The target was the bacterial small ribosomal subunit protein bS18.

Target sequence: MATRKRIFPRQKVCRFCADKKLVIDYKEVRTLRNFVTERGKIIPRRIYGNCAKHQRKLTDAIKKARQIALLPYSGATQY

Starting nanobody, numbered sequentially along the chain: QVQLQESGGGLVQAGSSLRLACAATGSVSSINEIGWYRQAPGKQRGMVAIIFRYGMTAYADSVKGRFTISRDNAKNTVYLQMNSLKPEDTATYYCHALLIDDDGDDIDGYDYWGQGTQVTVSS

Modelled complex:
Amino acid sequence: MATRKRIFPRQKVCRFCADKKLVIDYKEVRTLRNFVTERGKIIPRRIYGNCAKHQRKLTDAIKKARQIALLPYSGATQY
Amino acid sequence: QVQLQESGGGLVQAGSSLRLACAATGSVSSINEIGWYRQAPGKQRGMVAIIFRYGMTAYADSVKGRFTISRDNAKNTVYLQMNSLKPEDTATYYCHALLIDDDGDDIDGYDYWGQGTQVTVSS
Repeated sequence: MATRKRIFPRQKVCRFCADKKLVIDYKEVRTLRNFVTERGKIIPRRIYGNCAKHQRKLTDAIKKARQIALLPYSGATQY
Repeated sequence: QVQLQESGGGLVQAGSSLRLACAATGSVSSINEIGWYRQAPGKQRGMVAIIFRYGMTAYADSVKGRFTISRDNAKNTVYLQMNSLKPEDTATYYCHALLIDDDGDDIDGYDYWGQGTQVTVSS
């Protein structure tokens, strides 16, 4: 007999909503790099739980950082 | 697969300090963020403090200036130094880790939680 029980629902909140000092800025590479994988892909909002507004800002900032070579594009492993 | 073990909770008086520790074992190289959430009876679990892979930290406004998160990479252990404790800090504190797996085709996220450690602050 299986017991239906919610042990711990996912309780993640948008990090940028929770900590107002965090700034989304294309020049802030140390912040942005936490939101890309080691292969350079942008981490989807469903994984972090970022709100739609902050995820859009984050995506735009990462794309701009890529254009000016502050961050690599995805799949850019150079030998 | 990651296992998280919390320690350091207890019963203290207001104004006291405690240091929580969370030891991570298993596939620890994939941890993208690790930190602390807390839940008081009758309330939703909320973020307390997080440290990211590259050293960025985030804190809930209610704990800024009083709590400090730090990491010892050699021990795969994250600490929460809690100073100037208040009765409203009373809660079960849970260690949480988010692992990111990027296999080239898909990005997957995995959430791991510890069993929790009780912190009780009496006035």

All structures and binding outcomes here were computed, not measured.

## Round 1: F52I, H96E, G109I

The starting nanobody served as the first template. Its Phe52, in CDR2, lay against the target's Arg15, Asn34, Phe35 and Tyr48. In CDR3, His96 had no stable partner and Gly109 grazed target Ile47. Prediction placed the triple mutant below the template.

It could not be docked with confidence, so there were no new contacts to inspect. Losing the well-surrounded aromatic ring was one plausible cause.

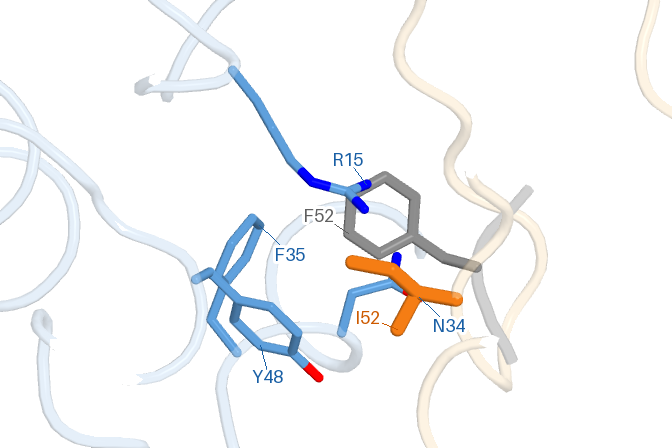
F52I beside target Arg15, Asn34, Phe35 and Tyr48, with the old side chain gray, the new one orange and target residues blue. Each close-up shows one of several predicted models, with close polar atoms joined by dashes; the discussion ignores those that don't recur across predictions.

## Round 2: S30G, M56Q, D108M

Met56 in CDR2 rested on target Thr31 and Phe35, while the binder's Ser30 made no lasting contact and its Asp108 only brushed target Ile47. The model indicated a stronger interface, and this variant became the template.

Gln56 lay against target Arg30 and Thr31 and hydrogen-bonded to Asn34, and binder Phe52 gained target Leu22. The other two mutations added no contacts, so an amide suiting this polar helix surface seemed the likeliest explanation, though it was not tested alone.

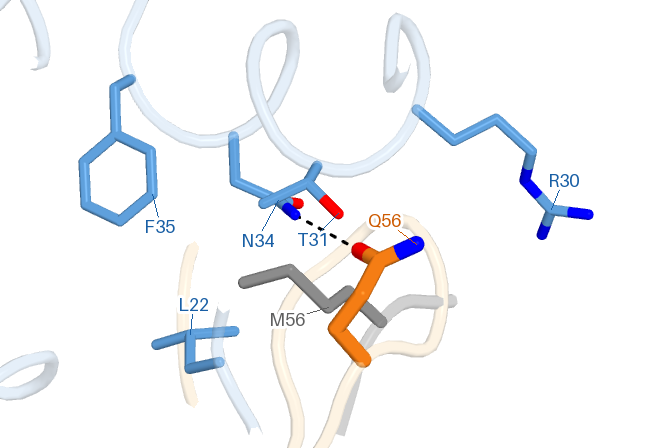
M56Q with target Arg30, Thr31, Asn34 and Phe35.

## Round 3: Y54L, G104N, G109I

Tyr54 in CDR2 covered target Arg33 and Asn34, with backbone hydrogen bonds to Arg30 and Asn34. In CDR3, Gly104 made a backbone bond to target Lys41, and Gly109 skimmed target Ile47. Together, the mutations were predicted to be strongly unfavorable for binding.

Leu54 touched target Arg30 and Arg33 but let go of Asn34. Ile109 settled on target Ile47 as binder Ile107 left it, and binder Asp102 lost its salt bridge to target Lys41. Asn104 kept the backbone bond, so the damage probably came from the other mutations.

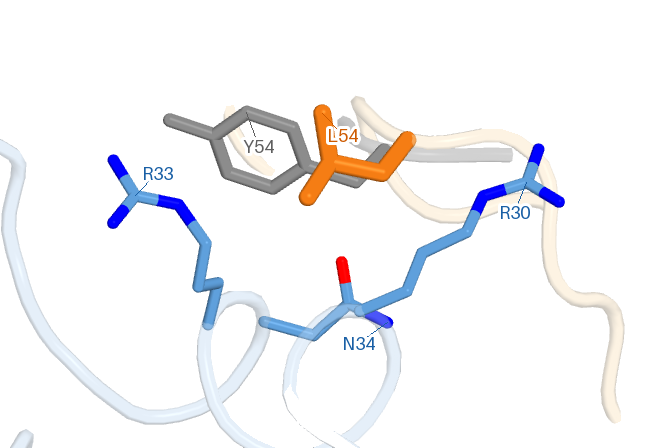
Y54L with target Arg30, Arg33 and Asn34.

## Round 4: F52L, Y54D, D111T

These mutations removed the CDR2 rings of Phe52 and Tyr54, both touching target Asn34, along with CDR3's Asp111, which paired with target Arg10. The variant was predicted to lower affinity.

Leu52 no longer reached target Arg15, Phe35 or Tyr48, and Thr111 found no partner. Asp54 formed a salt bridge with target Arg30, but binder Arg53 lost its own with target Glu38. One new charge pair apparently could not repay these losses.

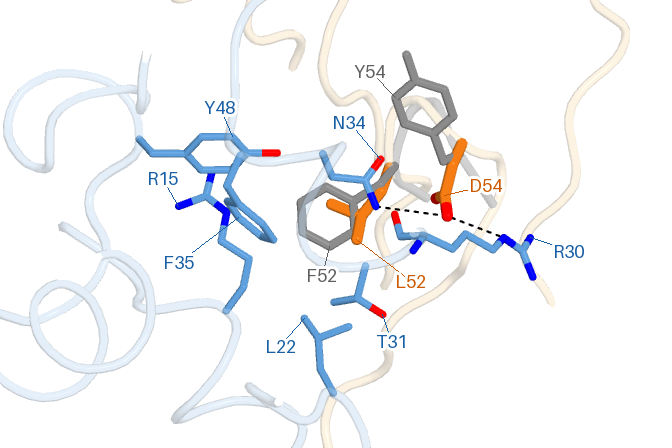
Y54D and F52L with target Arg15, Arg30, Asn34, Phe35 and Tyr48.

## Round 5: Y54E, I107F

Binder Tyr54 leaned on target Arg33 and Asn34. Ile107 in CDR3 nestled among target Thr37, Lys41, Pro44 and Ile47, with a backbone bond to Arg46. The modelled mutant complex was likely looser than the template's.

Glu54 paired with target Arg33, and Phe107 added target Ile43 but dropped the Arg46 bond. Salt bridges from binder Arg53 to target Glu38 and from binder Asp102 to target Arg39 also disappeared, suggesting that local gains came at the neighbors' expense.

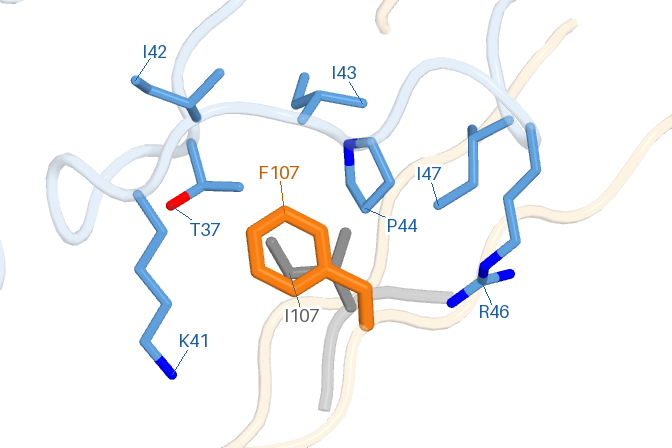
I107F with target Thr37, Lys41, Ile43, Pro44, Arg46 and Ile47.

## Round 6: E33D, Y54Q, D102K

Along with binder Tyr54 on target Arg33 and Asn34, two acids changed. Glu33 in CDR1 paired with target Arg15, and Asp102 in CDR3 bridged target Arg39 and Lys41 while hydrogen-bonding to Thr37. The variant was expected to bind more weakly than the template.

Asp33 and Gln54 preserved the old contacts. Lys102, however, lost its polar bonds and put a positive charge beside target Arg39, making the charge reversal the leading suspect.

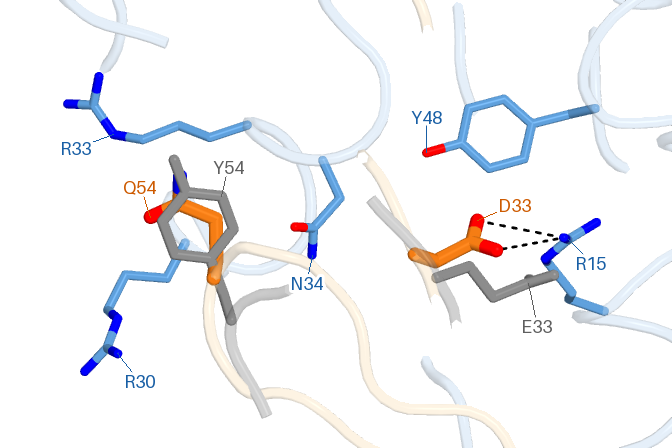
Y54Q and E33D with target Arg15, Arg30, Arg33 and Asn34.

## Round 7: R53W, Y54E

In CDR2, Arg53 formed a salt bridge with target Glu38, and Tyr54 lay over target Arg33 and Asn34. The calculation put the double mutant below the template.

Trp53 merely grazed target Asn34, while Glu54 kept the backbone bonds but this time made no salt bridge. Trading a charge pair for a largely idle ring probably contributed.

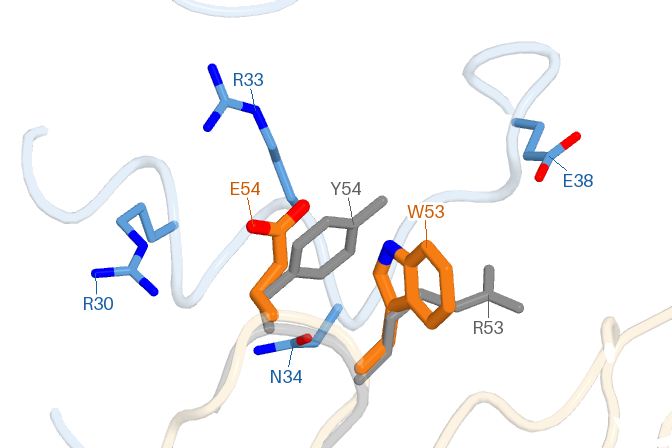
Y54E and R53W with target Arg30, Arg33, Asn34 and Glu38.

## Round 8: N32Y, G104N

Asn32 in CDR1 hydrogen-bonded to the target's Tyr48 and Asn34 backbone, and binder Gly104 had its backbone bond to target Lys41. According to the model, the pair strengthened the interface, and both mutations entered the template.

Tyr32 lay against target Asn34 and Ile43 and bonded to the backbone of Val36 and Glu38. Binder Ile100 also gained target Ile47 and Tyr48. Since Asn104 hardly touched the target, the benefit probably came from tyrosine, which offers both a packing surface and a far-reaching hydroxyl.

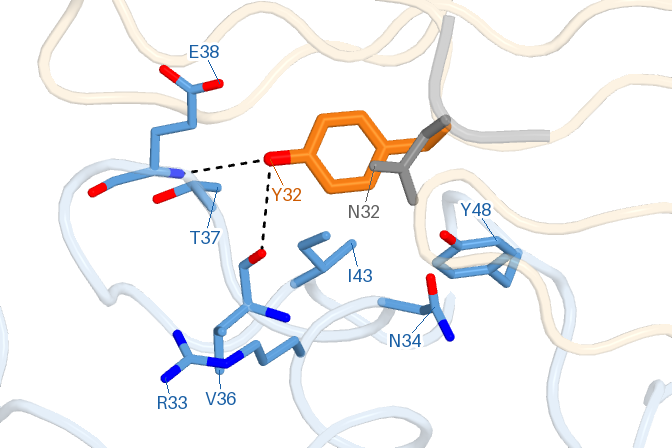
N32Y with target Asn34, Val36, Glu38, Ile43 and Tyr48.

## Round 9: G30N, Y32R, Q56T, D106G

The binder's Gly30 had no partner, its Tyr32 spanned target Asn34 and Ile43, its Gln56 bonded to target Asn34, and its Asp106 paired with target Arg46. Replacing all four was computed to be unfavorable for binding.

Arg32 gained a salt bridge to target Glu38 but lacked the ring's packing. Thr56 bonded to target Thr31 instead of Asn34, and neither Asn30 nor Gly106 engaged the target. The lost packing may have outweighed the new bridge.

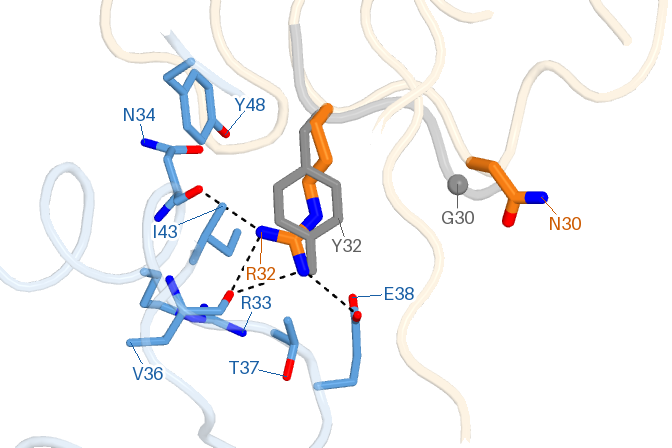
Y32R and G30N with target Asn34, Val36, Glu38 and Ile43.

## Round 10: A58I, L98I, D103T, D106G

Ala58 in CDR2 touched only target Asp19. In CDR3, Leu98 sat on target Ile47 and Tyr48, Asp103 brushed target Arg39, and Asp106 paired with target Arg46. The variant was predicted to enhance affinity and became the template.

Ile58 extended its reach to target Arg15 and Leu22, and Ile98 added target Lys12. Thr103 stayed peripheral, Gly106 gave up the salt bridge, and binder Asn104 gained a hydrogen bond to target Arg39. Broader packing by the isoleucines plausibly more than covered the missing bridge.

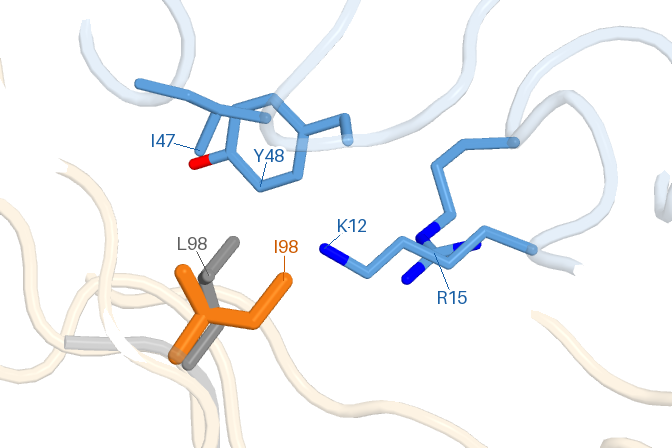
L98I with target Lys12, Arg15, Ile47 and Tyr48.

## Round 11: I50H, I100P

Ile50 in CDR2 pressed against target Arg15, and Ile100 in CDR3 covered the hydrophobic patch of target Ile43, Ile47 and Tyr48. The predicted complex was likely far looser than the template's.

Neither His50 nor Pro100 held on to the target, and binder Tyr32 lost its bonds to the target backbone. Proline may also have distorted CDR3, though the two mutations' effects could not be separated.

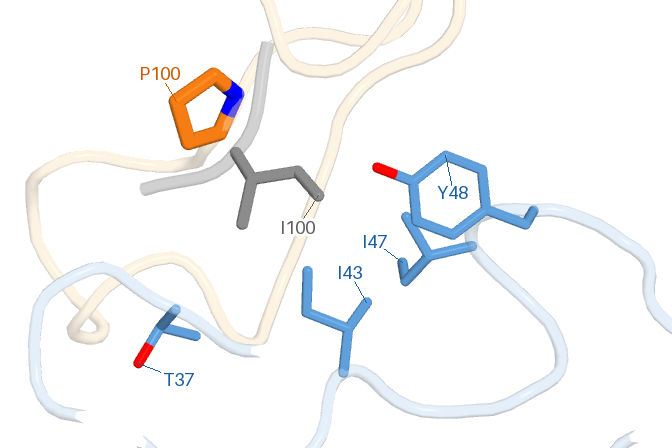
I100P with target Thr37, Ile43, Ile47 and Tyr48.

## Round 12: F52L, I100M

Binder Phe52 and Ile100 both touched target Tyr48, the former also reaching Arg15, Leu22, Asn34 and Phe35, the latter Ile43 and Ile47. Weaker binding was expected of this variant than of the template.

Leu52 retained only target Asn34 and Phe35, and Met100 only target Ile43 and Ile47. Both replacements were hydrophobic, so shape seemed to matter as well as greasiness.

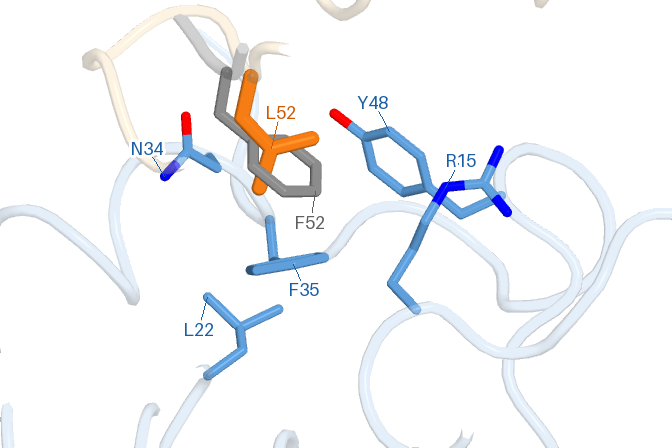
F52L with target Arg15, Leu22, Asn34, Phe35 and Tyr48.

## Round 13: F52W, R53K, Y54D, G109S

The binder's Phe52, Arg53 and Tyr54 all met target Asn34, and its Gly109 lay at the edge of target Ile47. Prediction placed this variant far below the template.

Trp52 missed target Tyr48, Lys53 made no bridge to target Glu38, and binder Gln56 lost its bond to target Asn34. Asp54 paired with target Arg30 and Ser109 met target Ile47, but changing three adjacent residues probably disturbed the fit of CDR2.

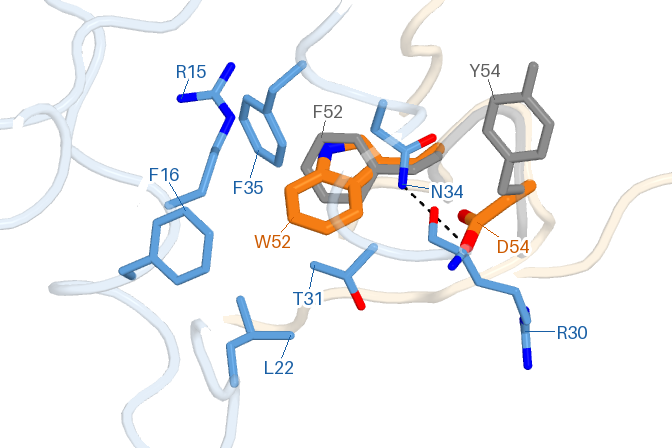
F52W and Y54D with target Arg15, Leu22, Arg30, Asn34 and Phe35.

## Round 14: Y32I, E33F, Q56S, N104Q

In CDR1, Tyr32 bonded to the target backbone and Glu33 paired with target Arg15. Binder Gln56 and Asn104 hydrogen-bonded to target Asn34 and Arg39, respectively. The model indicated a much weaker interface.

The nanobody shifted on the target. Ile32 and Phe33 touched only target Tyr48, and Gln104 lost its bond, although Ser56 kept one to target Asn34. Nonpolar side chains could not reproduce the CDR1 bonds, which had probably helped set the binder's orientation.

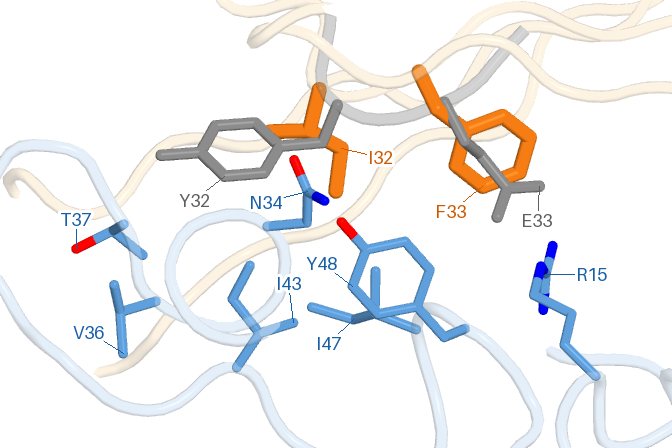
Y32I and E33F with target Arg15, Asn34, Val36, Ile43 and Tyr48.

## Round 15: R53Q, D102N, I107Y

Binder Arg53 and Asp102 formed salt bridges with target Glu38 and Lys41, respectively, and binder Ile107 sat among target Thr37, Lys41 and Pro44. The combination was predicted to be highly unfavorable for binding.

Gln53 and Asn102 made only glancing contacts, while Tyr107 kept the packing without the backbone bond to target Arg46. Neutralizing both charges was the likeliest cause.

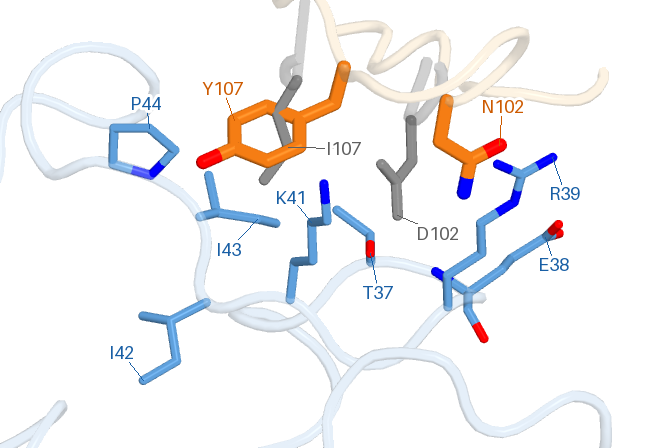
I107Y and D102N with target Thr37, Arg39, Lys41 and Pro44.

## Round 16: R53K, Y59A, I107L

Binder Arg53 paired with target Glu38, while binder Tyr59 and Ile107 made backbone bonds to target Asp19 and Arg46, respectively. The variant was predicted to roughly preserve affinity, and the template stayed unchanged.

Here Lys53 kept the salt bridge, suggesting that its loss in round 13 depended on the accompanying mutations. Ala59 retained the backbone bond, which needs no ring. Leu107 lost its bond but kept its packing and added target Ile43.

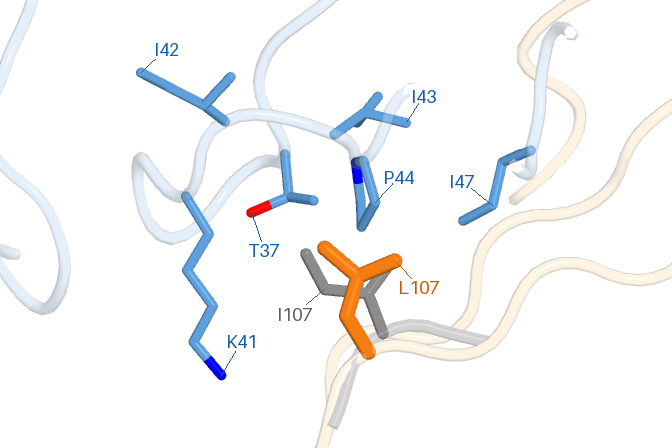
I107L with target Thr37, Lys41, Ile43 and Pro44.

## Round 17: R53G, I58T, D102S, M108I

Binder Arg53 and Asp102 held their bridges to target Glu38 and Lys41. The binder's Ile58 spanned target Arg15, Asp19 and Leu22, and its Met108 skimmed target Ile47. As modelled, the mutant complex was likely much looser.

Gly53 lost contact and Ser102 touched only target Thr37. Thr58 hydrogen-bonded to target Asp19 but gave up Arg15 and Leu22, while Ile108 remained marginal. As in round 15, the missing charges probably mattered, here compounded by thinner packing.

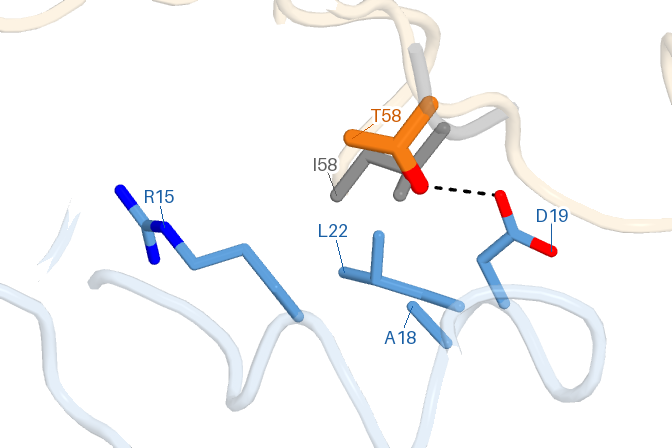
I58T with target Arg15, Ala18, Asp19 and Leu22.

## What the target wants

The best design came from round 10 and was predicted to bind far better than the start. It carried S30G, N32Y, M56Q, A58I, L98I, D103T, G104N, D106G and D108M.

Final sequence: QVQLQESGGGLVQAGSSLRLACAATGSVSGIYEIGWYRQAPGKQRGMVAIIFRYGQTIYADSVKGRFTISRDNAKNTVYLQMNSLKPEDTATYYCHAILIDDTNDGIMGYDYWGQGTQVTVSS

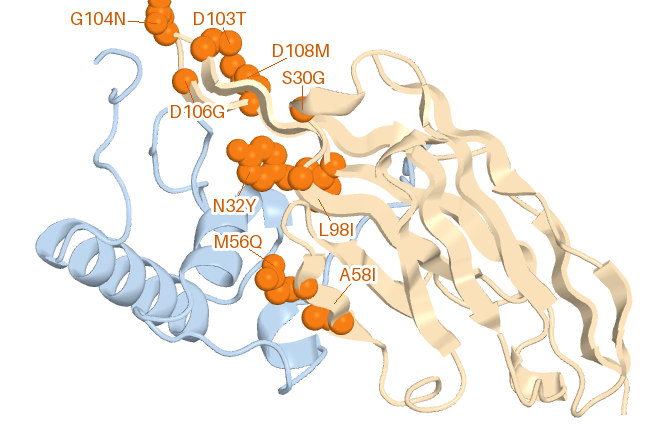
The final complex, with the target pale blue, the binder pale orange and side chains that differ from the start as orange spheres.

Mutations always came in groups, so individual preferences remain inferences. The predictions favored binder aromatics around target Asn34: Tyr32 bonding to the target backbone, Phe52 reaching from target Arg15 to Tyr48, and Tyr54 along the helix, supported by a polar Gln56. They also favored branched hydrophobic side chains, with binder Ile50 and Ile58 against target Arg15, binder Ile98 and Ile100 over target Ile47 and Tyr48, and isoleucine or leucine at binder position 107.

Charge was favored at particular sites: binder Glu33 opposite target Arg15, a base at binder position 53 opposite target Glu38, and binder Asp102 opposite target Lys41. The binder's acids at 103, 106 and 108 appeared dispensable. The models argued against replacing the three aromatics, even for a new salt bridge, against proline at binder position 100, and against neutralizing or reversing the binder's charges at 33, 53 and 102.